Scientist: The target is a bacterial acetyltransferase, with this sequence: MIREFQISDTQIVMQLWIAGNEDAHSFIAKEYWQANFEEVEKQLLKADTFVYDLNGEIKGFIGLMDEYIAGIFVDKAYRSQGIGRQLLEYVKQLHSTLSLNVYQKNERALRFYRENGFTIVSKQNDEHTGEIEFTMIWNKNKVE

The starting minibinder is: SGRLDLVTDEQWESFEEARARKLEEMRAAGKSEDEATEYGVIAVHERAREILTPEQKARFRAILR

Colleague: All structures and outcomes here are computed, not measured, with each effect judged by comparing predicted interfaces.

Scientist: What happens with V41→F and L64→Q in the binder?

Colleague: The pair is predicted to diminish binding, so the starting design remains the baseline. V41, in helix 2, rests on target I137, and L64, in helix 3, on target Y68 and A70. The variant has no reliable pose. Extra bulk at 41 or a polar amide at 64 might disturb those nonpolar contacts.

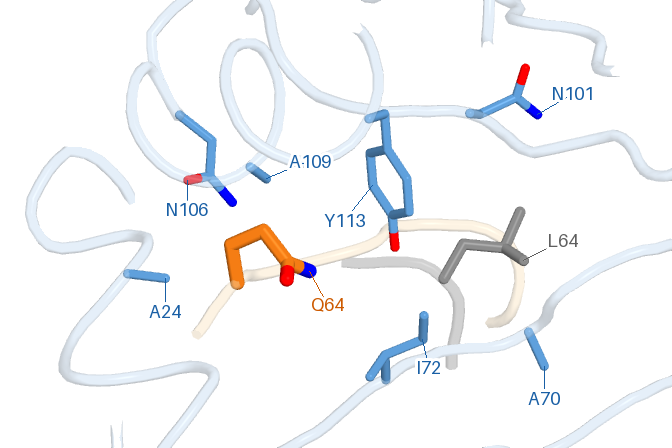
L64→Q overlaid on the earlier pose near target A70, I72 and N101, with the old side chain gray, the new one orange and target residues blue. In every panel, a dashed line is a polar contact in that particular model; some don't hold up in repeat predictions, and the text doesn't count them.

Scientist: How about L4→M with E38→H?

Colleague: That ranks far higher and becomes the baseline. In helix 2, E38 touches target I137 and forms a salt bridge with K142. H38 keeps I137, adds V143 and hydrogen-bonds to N139, which suggests a polar ring suits this mixed surface. In the opening loop, M4 loses leucine's contacts with target Q43, A47 and M65. Binder R49 also gains a hydrogen bond to target T135. Neither swap can be credited alone.

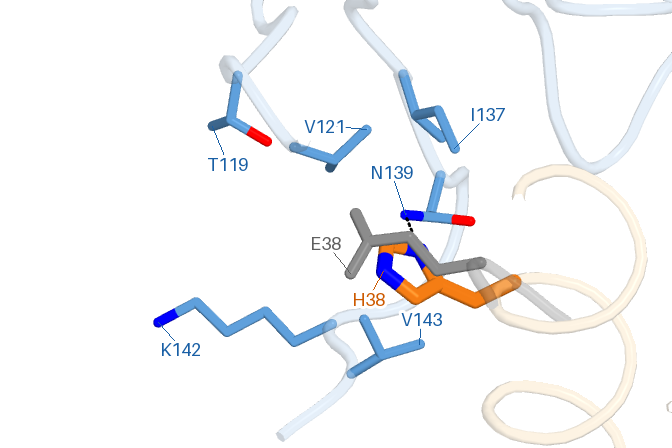
E38→H beside target I137, N139, K142 and V143.

Scientist: What does R61→P do?

Colleague: It is computed to be strongly unfavorable and is dropped. R61, in helix 3, now lies against target Y103, and with proline the model finds no dependable placement for the binder. Proline restricts the backbone and lacks an amide hydrogen, which this version of the helix may not accommodate.

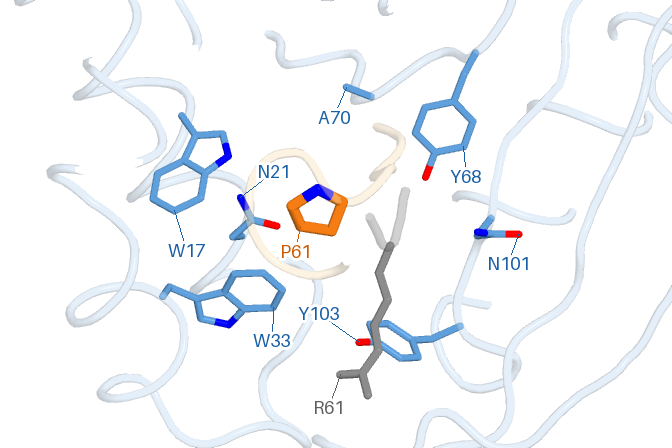
R61→P with target W33, N101 and Y103.

Scientist: And F60→Y together with R61→P?

Colleague: This variant is much less likely to bind, by the model, so the baseline stands. Binder F60 packs against target M65 and Y68, and its backbone hydrogen-bonds to Y68. Tyrosine adds a hydroxyl, but the pose is uncertain, as with proline alone, so little can be said about Y60 itself.

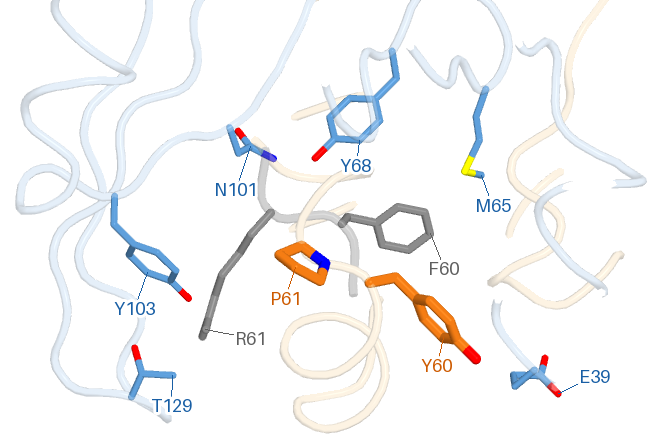
F60→Y and R61→P overlaid on the earlier pose near target M65, Y68 and Y103.

Scientist: Suppose R61→P is paired with I63→L?

Colleague: That ranks far lower and is set aside. Binder I63, in helix 3, only grazes target N21 and the stretch from A70 to F73. Again no trustworthy pose emerges, so leucine does not offset the proline in this sequence.

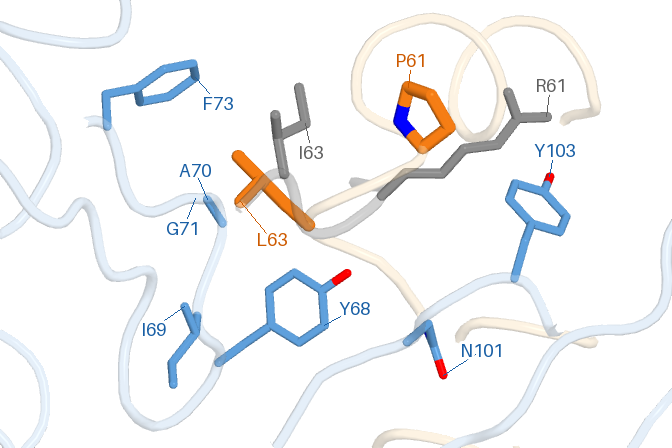
I63→L and R61→P overlaid on the earlier pose near target A70, F73 and Y103.

Scientist: What about R61→Y and L64→M?

Colleague: They are predicted to be harmless but no help, and the baseline is unchanged. Y61 trades target Y103 for N101 and E133, hydrogen-bonding to the latter. L64 sits on target A109 and F112 in this baseline, while M64 keeps F112, reaches I72 and makes a backbone hydrogen bond to N106. Methionine preserves the nonpolar character, and the gains may simply balance the losses.

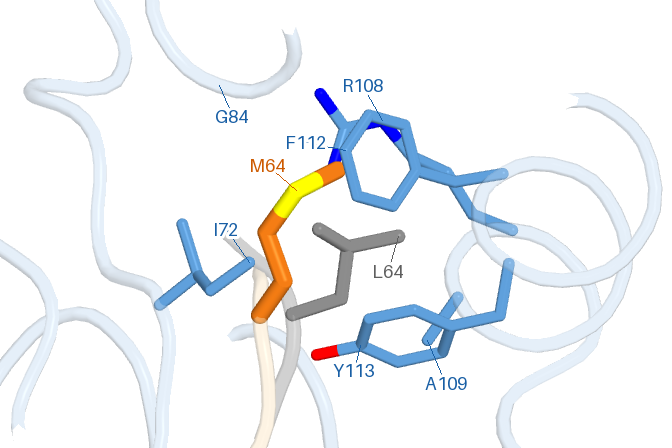
L64→M among target I72, A109 and F112.

Scientist: What does I63→L do by itself?

Colleague: It ranks about level and is not kept. Leucine, which branches farther from the backbone, settles against target V40 where isoleucine had only glancing contacts, and binder M4 picks up target Q43. Those additions bring no clear predicted benefit.

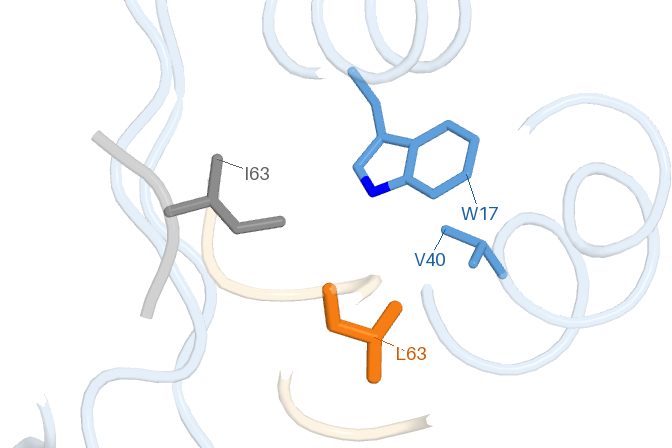
I63→L near target W17 and V40, with the old binder overlaid on the new pose.

Scientist: How do E35→N and H45→L fare?

Colleague: They are predicted to be very harmful, so both are discarded. Both lie in helix 2. N35 retains target V143 and adds a hydrogen bond to the backbone of E144. H45 fits against target Y68, S99 and T135 and hydrogen-bonds to S99, whereas leucine keeps only Y68. Binder V41 also loses target I137. I suspect those hydroxyl-bearing residues need a polar partner, though H45→L is not isolated.

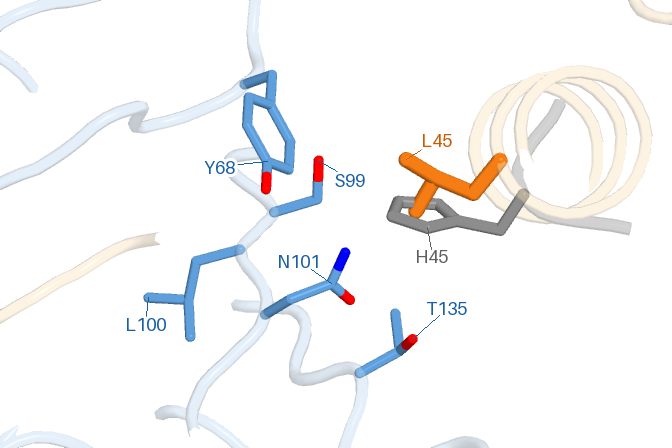
H45→L facing target Y68, S99 and T135.

Scientist: What about V7→F with I63→L?

Colleague: Together they are predicted to boost binding, and both enter the baseline. L63 lies against target V40 and Q43. Position 7, in the opening loop, has no persistent target contact with either side chain, though binder W12 replaces L6 against target M65. Since I63→L alone is neutral, F7 seems to contribute, perhaps by shaping the loop or only in combination. Its contacts do not explain the gain.

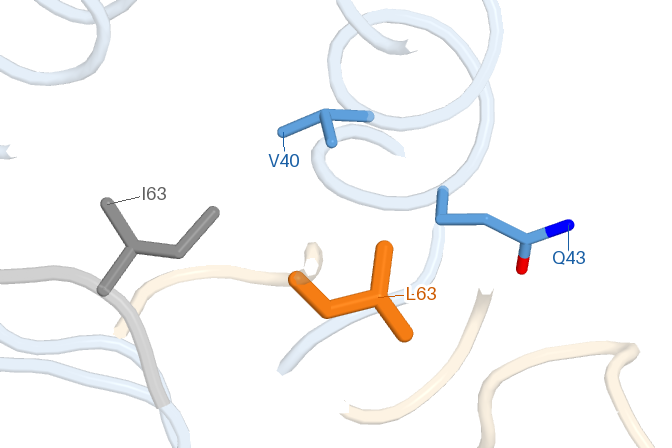
I63→L beside target V40 and Q43, with the old binder overlaid on the new pose.

Scientist: And H38→L with R61→Y?

Colleague: The model makes that far less likely to bind, and we keep the baseline. L38 holds target I137 and V143 but cannot hydrogen-bond to N139. R61 now forms salt bridges with target D126 and E133, which tyrosine gives up to lean on N101. Either polar loss could matter, and new backbone hydrogen bonds from binder A62 and L64 do not appear to compensate.

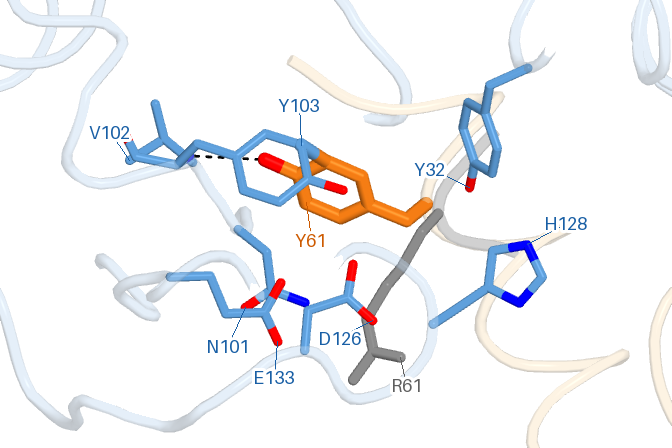
R61→Y near target N101, D126 and E133.

Scientist: What happens with R49→Q?

Colleague: It is computed to be unfavorable and is not carried forward. R49, in helix 2, touches target Q124 and hydrogen-bonds to T135. Glutamine keeps Q124 but loses that bond, plausibly because it is shorter. The variant ranks lower despite added contacts elsewhere, including binder V41 on target T97.

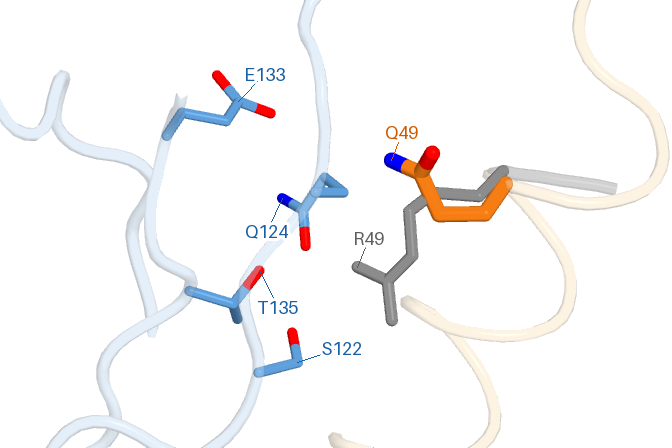
R49→Q beside target Q124 and T135.

Scientist: How about R19→A and K57→G?

Colleague: These are predicted to diminish binding sharply, leaving the baseline as it is. Alanine removes the salt bridge from R19, in helix 1, to target E67. Position 57 has no lasting target contact before or after, but glycine could loosen helix 3. Either effect might be responsible.

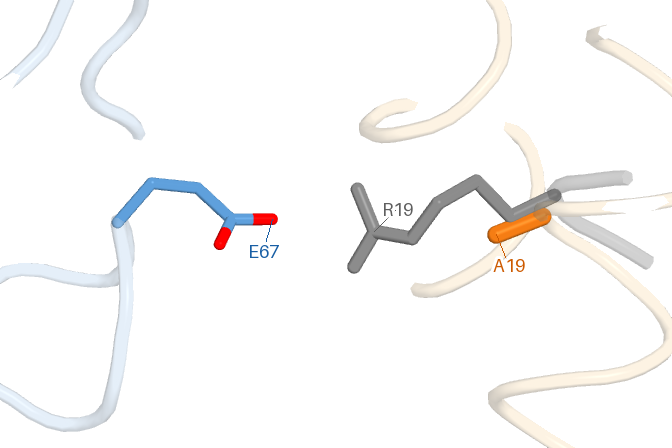
R19→A opposite target E67.

Scientist: What do L6→F and H38→Y do?

Colleague: They rank lower, so neither stays. In the opening loop, F6 keeps leucine's contact with target Q43 and adds E39. Y38 retains target I137, N139 and V143 and reaches V121, but the hydrogen bond to N139 disappears. That bond may be worth more than the broader coverage, although F6 could share the cost.

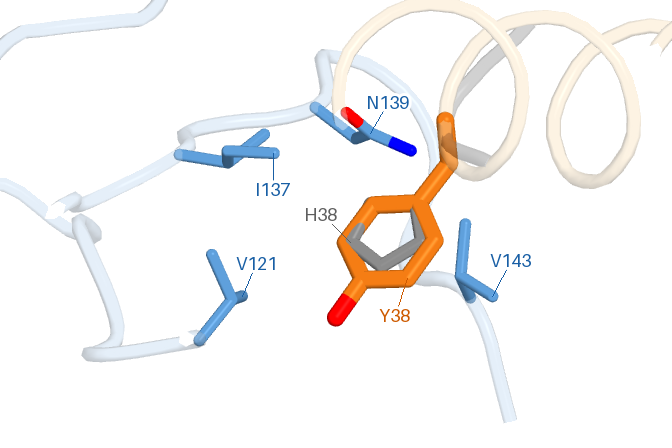
H38→Y among target V121, I137, N139 and V143.

Scientist: And G2→S with R19→Y?

Colleague: That pair is predicted to be severely harmful and is dropped. Binder G2 just brushes target K46, A47, D48 and M65, and R19 pairs with target E67. The variant's placement is too uncertain to read. Tyrosine cannot supply the positive charge, and serine may limit the loop's backbone freedom, but these are inferences.

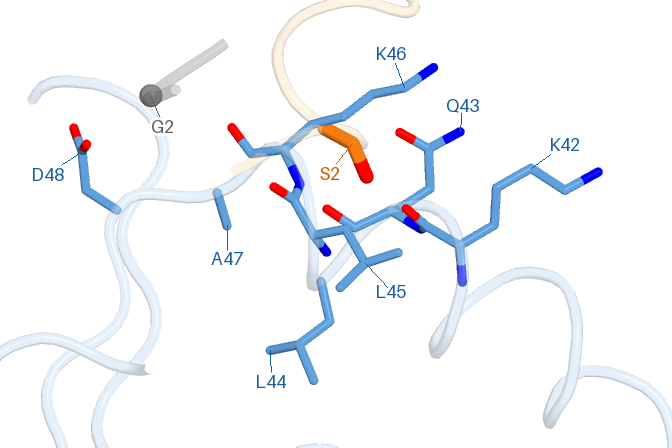
G2→S overlaid on the earlier pose near target K46, A47 and D48.

Scientist: What does R61→P do on the present baseline?

Colleague: Here it is computed to be favorable, and it becomes the new baseline. Arginine's salt bridges to target D126 and E133 go, and the proline ring nestles against target Y32 and T129. Binder F60 loses target M65 and Y68, and binder L64 loses A70, while binder R3 gains a salt bridge to target D66 and L6 regains M65. This suggests the interface resettles. Only V7→F separates this variant from the earlier one with P61 and L63, so proline's effect seems to depend on that distant position.

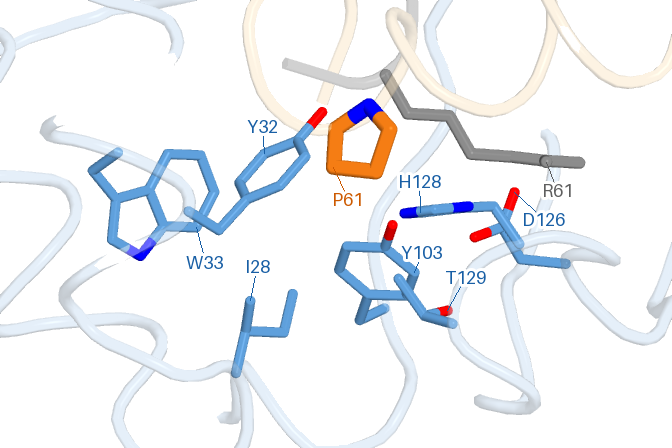
R61→P near target Y32, D126 and T129.

Scientist: What about H38→Y with L63→I?

Colleague: It ranks much lower, and the baseline holds. Y38 touches target V121, I137 and V143 but loses N139 altogether. I63 leaves target V40 and Q43 and only skims Y68 and A70. The backbone hydrogen bonds from binder G2 and R3 to target D48 and K46 also vanish. With several anchors gone, neither swap can be singled out.

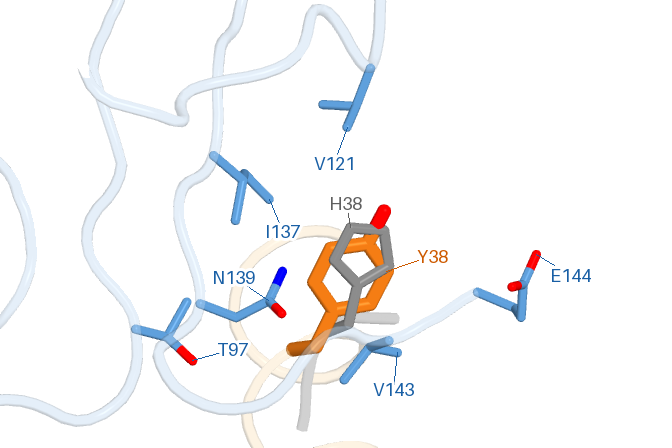
H38→Y with target V121, I137, N139 and V143.

Scientist: How do I42→R and K57→A fare?

Colleague: They are computed to be highly unfavorable and are not kept. I42, in helix 2, covers target V121 and I137, and K57 now forms a salt bridge with target E127. No convincing pose remains. Placing a charge on that nonpolar patch could be costly, as could removing the charge pair.

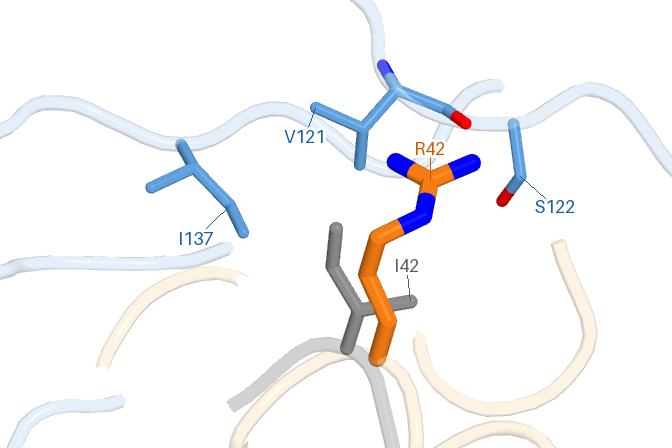
I42→R overlaid on the earlier pose near target V121, S122 and I137.

Scientist: Which design is best overall?

Colleague: The one carrying L4→M, V7→F, E38→H, R61→P and I63→L. It ranks far higher than the start, and its predicted interface is confident.

Its sequence is: SGRMDLFTDEQWESFEEARARKLEEMRAAGKSEDEATHYGVIAVHERAREILTPEQKARFPALLR

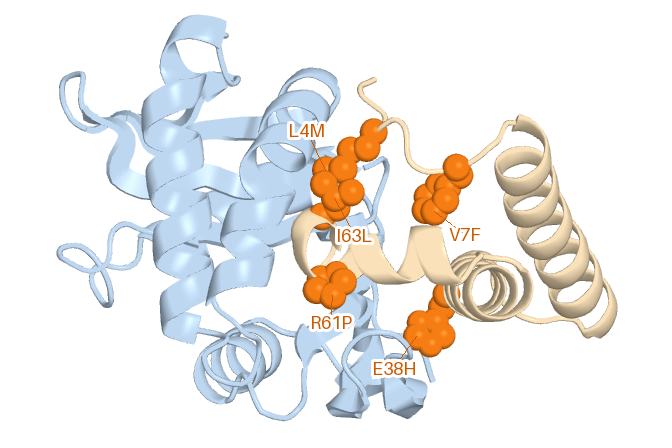
The final complex, with the target pale blue, the binder pale orange and side chains that differ from the start as orange spheres.

Scientist: So what does this target want from a binder?

Colleague: The predictions favor a helix 2 that matches the target's strands, with aliphatic V41 and I42 over target I137 and V121, and with H38, H45 and R49 hydrogen-bonding to target N139, S99 and T135. They also favor positive side chains facing acidic ones, as with binder R19 at target E67 and, in the final pose, binder R3 at D66 and K57 at E127.

In that pose, the binder's nonpolar M4, L6, F7 and W12 gather around target M65. Helix 3 places L63 on target V40 and Q43, L64 on Y68, and P61 on Y32, though proline is favored only with F7 and L63 present.

The predictions argue against leucine or tyrosine at 38, leucine at 45, glutamine at 49, losing the charge at 19, and bulk or charge over the nonpolar patch. Of these, only the swap at 49 is isolated, so the others are tentative.